Q: What is the target, and where is its site?

A: It is an HPF/RaiA family ribosome-associated protein from Shimia thalassica. The site spans several strands and nearby loops.

Q: Here is the target: MNIQKEISMHIEVSTDNSIEGSEALNSLIRGLVVSELARLDYHLTRIEVHLSKARSASTGQEEMHCVIEGRLKGRKPVVANDTATTLEKAAKGAAGKLKSSLDSTLGKLSDNR

And the starting binder, a 74-residue minibinder: MSRPERELERYESENEVRQLREKYDELERLLRRERSEAVRGQIASTMKIIAILMKILARWIAELAEEEAEEERQ

A model of the two together, with the target as the first chain:
């Protein structure tokens, strides 16, 4: 049976003490990250997502922070981060940045110049 | 990864950790003097991000060191 619909990479989501963690939050963030990185899943062995928040000194609004580590086998981990007004936006933004970094790396491996 | 490439990577990663630790320590000193709760929160949040980055790099450095040790057991 073809297993192309399954993802082979492990995604862990963690929060610091500023954010109340939950399975619902973890599932939501995991889904956003999977959506952003689906085409790269055969190259990644592990993804770790770190969520936190703080209050902006200049605006008084909460800033949501996301740091994502992406692991390629035998290579230095690729790290990206983003800040946004919601955890979803921060995670999506960080995952997009991670994807761009990985696309550049994998594009070079596939380059036939 | 070849041994020279691994050695350079380890050296560069160790330098990155030192730079992050220096920034972390600087922010800790600023945090001690800052009275604004909002600014204190931003400093603390930045320090948490730096700590995560240092942990990621430390793990990578440990992996490079383990790879070297395995090669020497040949």
């Amino acid at each position: 049976m073809n297993i192309q619909k399954e993802i082979s990479m492990h995604i862990e989501v963690s929060t610091d003490n500023s954010i109340e963690g939950s399975e619902a939050l973890n599932s939501l963030i995991r889904g956003l990250v999977v959506s952003e990185l689906a085409r790269l899943d055969y190259h990644l062995t592990r993804i770790e997502v770190h969520l936190s928040k703080a209050r902006s000194a200049s605006t008084g609004q909460e800033e949501m922070h996301c740091v994502i580590e992406g692991r390629l086998k035998g290579r230095k981990p690729v790290v990206a981060n983003d800040t946004a007004t919601t955890l979803e936006k921060a995670a999506k933004g960080a995952a997009g940045k991670l994807k761009s970094s990985l696309d550049s790396t994998l594009g070079k491996l596939s380059d036939n110049r | 990864m070849s041994r020279p490439e691994r050695e350079l990577e380890r050296y560069e990663s160790e330098n990155e950790v030192r730079q992050l630790r220096e920034k972390y320590d600087e922010l800790e000193r600023l945090l001690r003097r800052e009275r604004s709760e909002a600014v204190r929160g931003q400093i603390a949040s930045t320090m948490k991000i730096i700590a995560i980055l240092m942990k990621i790099l430390a793990r990578w450095i440990a992996e490079l060191a383990e790879e070297e040790a395995e090669e020497e057991r040949q």

How do they meet?

A: Mainly through the binder's second helix, while its first helix reaches target Lys76. All structures here are computed, and the binding verdicts come from those models rather than from measurements.

Q: The first round tries A38V. Binder Ala38, in the second helix, rests against target loop residue Ala57. Is the variant predicted to out-bind the starting design?

A: No, it ties, so the start remains the current lead. Valine still touches target Ala57, but binder Val39 loses that contact, and binder Ser45 loses its hydrogen bond to target His65.

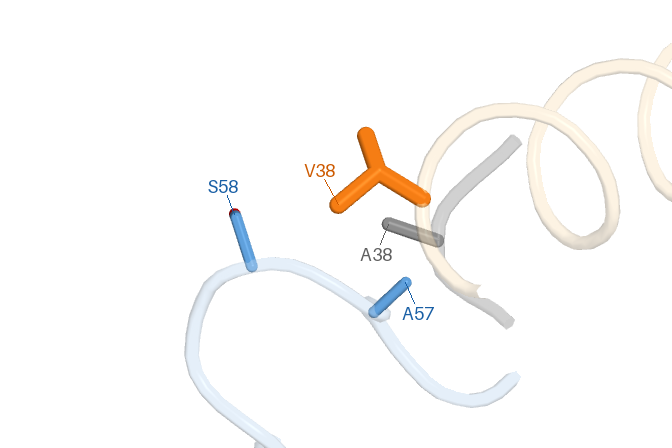
A38V near target Ala57 and Ser58, with the old binder overlaid on the new pose; the old side chain is gray, the new one orange and target residues blue. Dashes in these pictures mark polar contacts in a single prediction; only those that persist from model to model count as bonds in the text.

Q: Next is K48H+I49R. Binder Lys48 forms a salt bridge with target Asp16 and a hydrogen bond with Asn17; binder Ile49 lies against target His65 and Val67. Does the modelled association become less stable?

A: No, it becomes more stable, and both swaps are kept. His48 retains only packing against target Asp16. Arg49 preserves isoleucine's contacts and hydrogen-bonds to target His65. A long chain with a polar tip may suit that spot, though neither swap is tested alone.

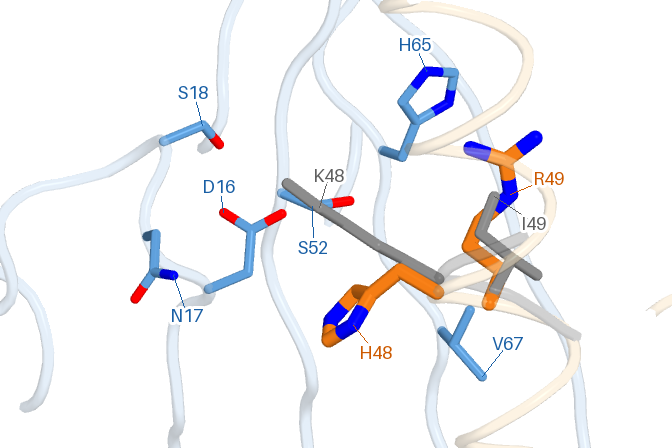
K48H+I49R with target Asp16, Asn17, His65 and Val67.

Q: Binder Glu16, in the first helix, forms a salt bridge with target Lys76. Does E16D make a better binder in the predictions?

A: No, it is about the same, and the current lead stays. The shorter aspartate hardly reaches the lysine, suggesting that this bridge contributes little.

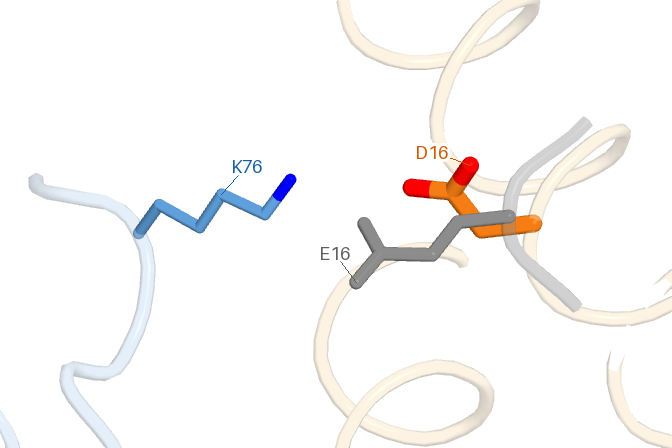
E16D beside target Lys76.

Q: Binder Glu9 also pairs with target Lys76, and binder Ile56 sits on target Glu69, Pro77 and Val79. Is E9Q+I56T a predicted gain in affinity?

A: No, a large loss. Gln9 only grazes the lysine. Thr56 keeps its neighbours and hydrogen-bonds to target Glu69, but binder Gln42 and His48 lose contacts farther along. The missing charge, a more polar residue on a hydrophobic patch, or both could be responsible.

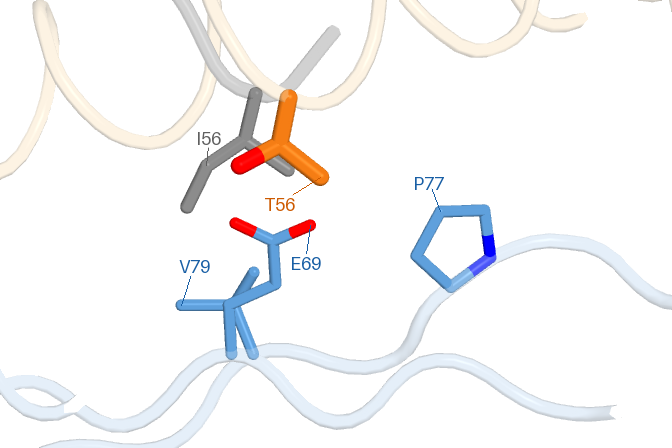
I56T among target Glu69, Pro77 and Val79.

Q: A38V returns, now alongside His48 and Arg49, with binder Ala38 still against target Ala57. Does predicted binding go up?

A: Yes, and Val38 joins the current lead. It touches target Arg55 as well as Ala57, so its extra bulk probably covers more surface. A swap's value can depend on the rest of the binder.

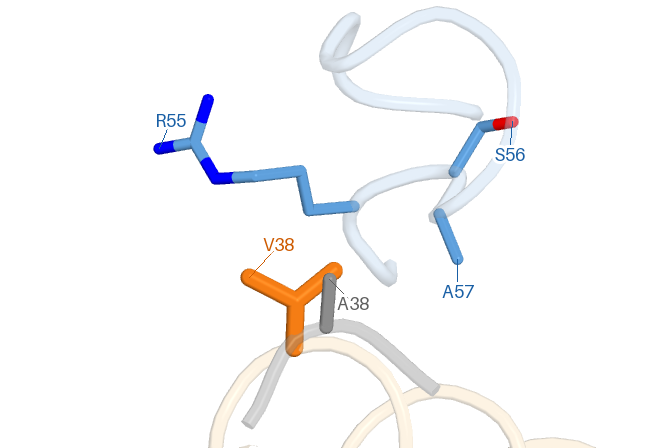
A38V with target Arg55, Ser56 and Ala57.

Q: Binder Ser45 skims target Ser52 to Ala54 and His65, while binder Trp60 lies along the target loop from Gly74 to Pro77. How does S45L+W60D compare with the current lead in predicted affinity?

A: It falls far short, with no reliable placement on the target. Aspartate likely cannot replace tryptophan's broad ring, and leucine may crowd its spot, but their effects cannot be separated.

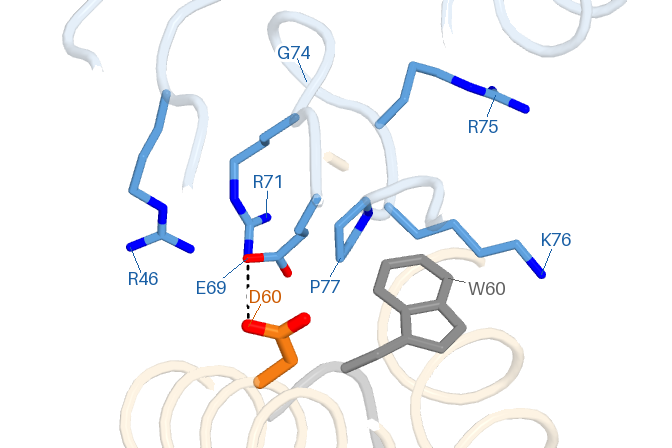
W60D with target Arg71 and the Gly74 to Pro77 loop.

Q: Binder Arg49 hydrogen-bonds to target His65 and leans on Val67. Can R49F out-bind the current lead in the models?

A: No, it is far weaker. Phenylalanine touches target Val67 and Asn81 but leaves His65, and binder Gln42 loses its hold on target Ser56 and Ala57. Isoleucine and arginine both reach His65, so the rigid ring may be the wrong shape, besides offering no polar tip.

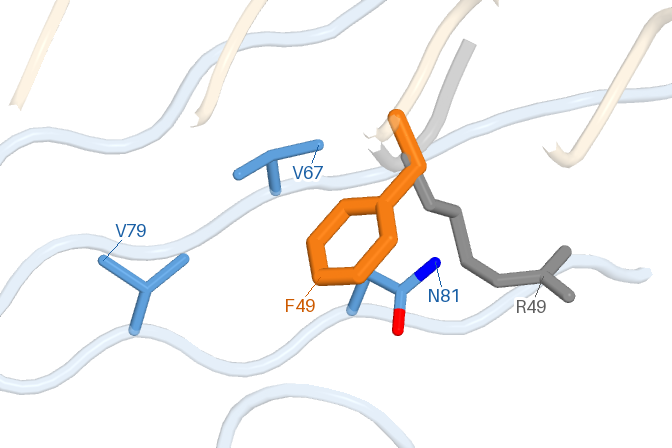
R49F with target Val67, Val79 and Asn81, the old binder overlaid on the new pose.

Q: Binder Val38 touches target Arg55 and Ala57, and binder Trp60 covers the target's Gly74 to Pro77 loop. Does V38D+W60E make the predicted association less stable?

A: Yes, much less, and the models settle on no trustworthy arrangement. Despite the target's nearby positive charges, acids seem poor substitutes for hydrophobic packing. Either swap could be to blame.

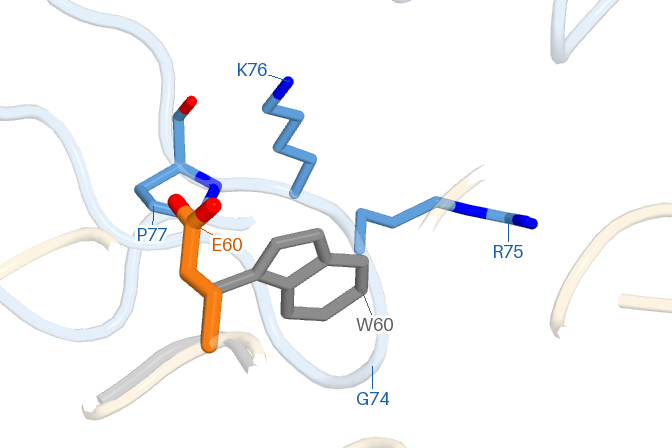
W60E by target Gly74 to Pro77, with the variant overlaid on the earlier design's pose.

Q: Binder Ile52 rests on target His50, and binder Leu53 just brushes target Val67 and Val79. Is I52M+L53F expected to make a better binder?

A: No, a far worse one. Met52 touches target His50 and Val67, and Phe53 presses on both valines, while binder His48 leaves target Asp16. The added contacts don't explain the drop, though extra bulk might unseat the helix.

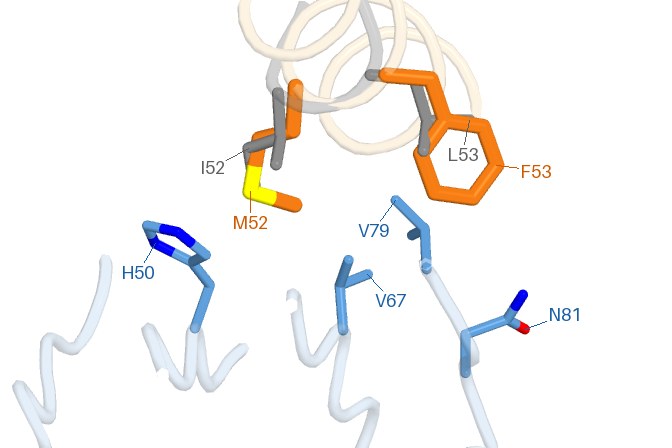
I52M+L53F with target His50, Val67, Val79 and Asn81.

Q: V38T+I52K changes the binder's valine against target Arg55 and Ala57 and its isoleucine on target His50. Does computed affinity improve?

A: No, it drops sharply, leaving no dependable model of the complex. Both swaps put polar groups at hydrophobic contacts, where shedding water may be costly.

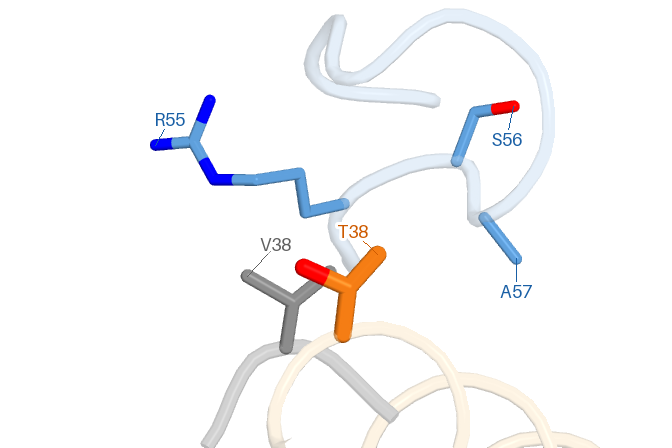
V38T with target Arg55, Ser56 and Ala57.

Q: Binder His48 touches target Asp16. Binder Arg59 pairs with target Glu69 and lies against the like-charged Arg71. Does H48R+R59K bind better in the predictions?

A: No, much worse. Yet Arg48 forms a salt bridge with target Asp16, and Lys59 bridges to target Glu48 and Glu69. These favourable-looking pairs leave the loss unexplained.

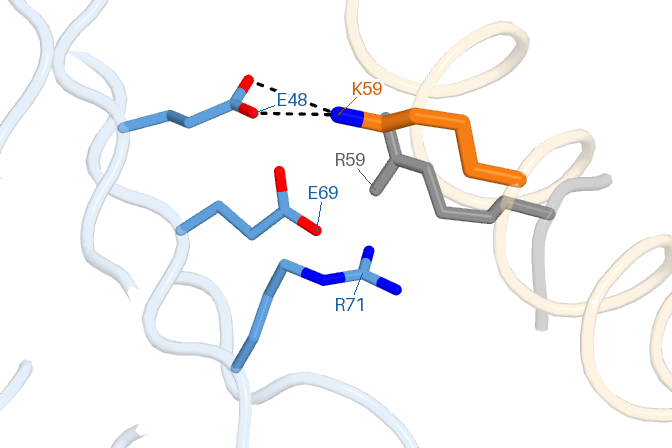
R59K with target Glu48, Glu69 and Arg71.

Q: Binder Glu16 pairs with target Lys76, which binder Leu57 scarcely touches. How does E16K+L57F compare with the current lead in modelled affinity?

A: It outperforms it, and both swaps carry forward. Lys16 makes no lasting target contact, Phe57 settles on target Pro77 and Val79, and binder Glu9 gains packing against target Lys76. The ring plausibly extends hydrophobic coverage, though this pair cannot show which swap helps.

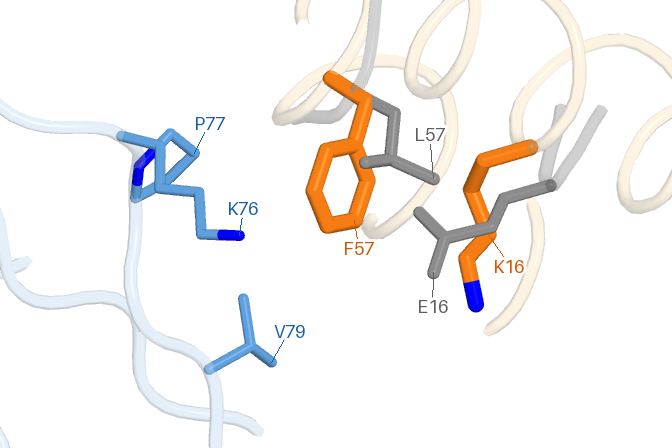
E16K+L57F with target Lys76, Pro77 and Val79.

Q: Binder Gln42 lies along target Arg55 to Ala57, hydrogen-bonding to the Ala57 backbone, and binder Phe57 covers target Pro77 and Val79. Is Q42W+F57L predicted to out-bind the current lead?

A: No, it falls short. Trp42 only packs against target Ala57, binder Val38 loses that residue, and Leu57 has no stable contact. Losing the hydrogen bond or the ring's packing could each matter.

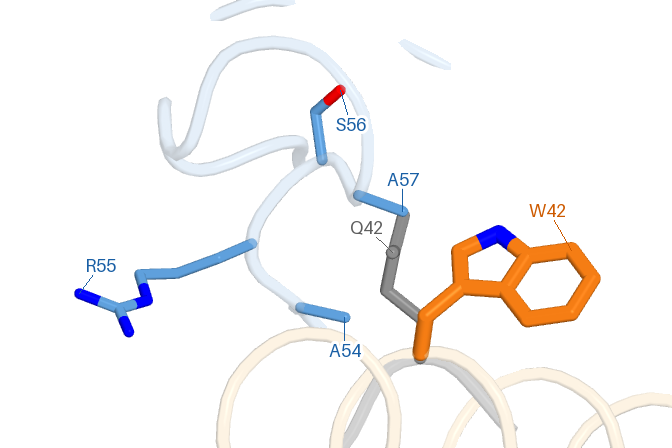
Q42W with target Ala54 to Ala57.

Q: Binder Glu12, in the first helix, has no persistent target contact. Does E12D destabilize the modelled association?

A: No, stability is about the same, and the current lead stands. Aspartate also stays clear of the target, which probably explains the tie.

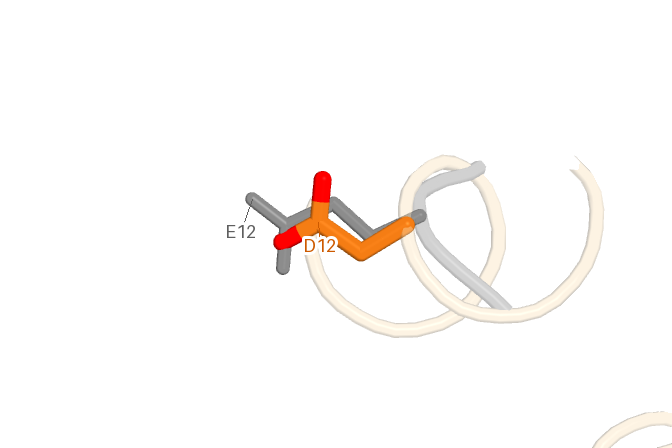
E12D, with no target residue near enough to draw.

Q: Binder Val38 meets target Arg55 and Ala57; binder Ile56 meets target Glu69, Pro77 and Val79. Does V38L+I56L make a better predicted binder?

A: No, a much worse one, with no convincing docked arrangement. Leucine is hydrophobic too, but branches farther from the backbone, so shape may matter at one or both positions.

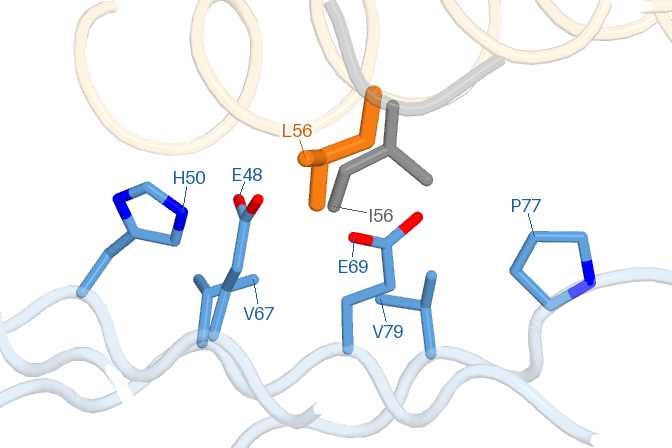
I56L with target Val67, Glu69, Pro77 and Val79.

Q: Binder Glu9 rests against target Lys76, and binder Phe57 against target Pro77 and Val79. Is E9D+F57L a computed gain in affinity?

A: No, it reduces affinity. Asp9 keeps its contact and adds a salt bridge to the lysine, while Leu57 again loses touch with the target. Both variants that restore Leu57 fare worse, which points to Phe57 without isolating it.

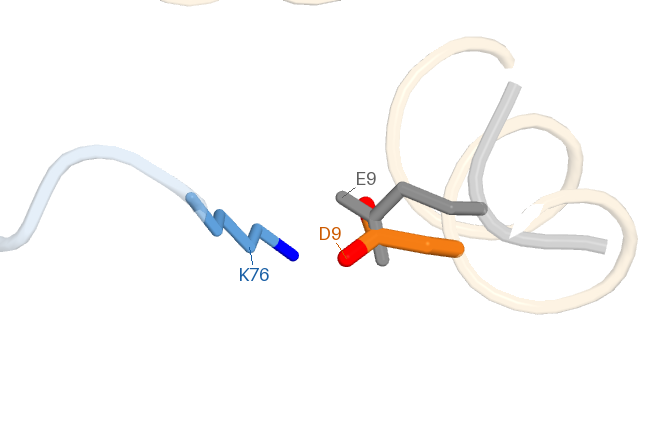
E9D beside target Lys76.

Q: Which design is best overall?

A: The one carrying E16K+A38V+K48H+I49R+L57F, predicted to bind far better than the start, with a confidently modelled interface: MSRPERELERYESENKVRQLREKYDELERLLRRERSEVVRGQIASTMHRIAILMKIFARWIAELAEEEAEEERQ

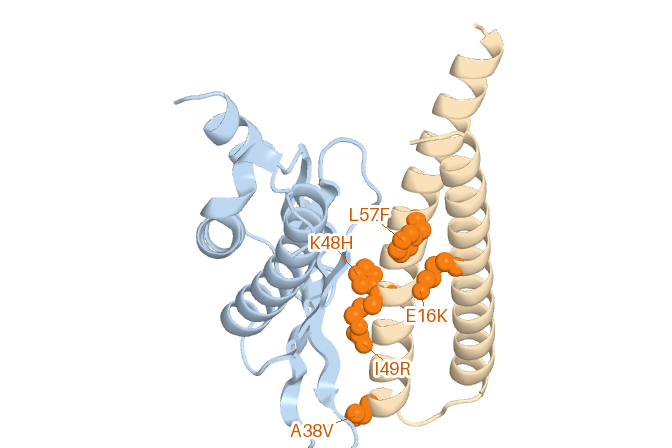
The whole final complex, with the target pale blue, the binder pale orange and side chains changed from the start as orange spheres.

Q: What does this target want from a binder?

A: The predictions favor a helix with closely fitted hydrophobic side chains: Val38 against target Arg55 and Ala57, Ile52 on target His50, Ile56 and Phe57 over target Pro77 and Val79, and Trp60 along the target's Arg75 to Pro77 loop.

Polar binder residues complete the fit. Gln42 hydrogen-bonds to the target Ala57 backbone and Arg49 to target His65, while His48 touches target Asp16. Arg59 pairs with target Glu48 and Glu69, and Glu63 with target Arg71. In the first helix, Glu9 touches target Lys76, while positions 12 and 16 appear tolerant.

The predictions disfavor phenylalanine at binder position 49. Judging from paired swaps, they also argue against acids at 60, polar residues at 38, 52 or 56, added bulk at 52 and 53, and leucine at 38 or 56. Extra salt bridges alone do not ensure stronger predicted binding.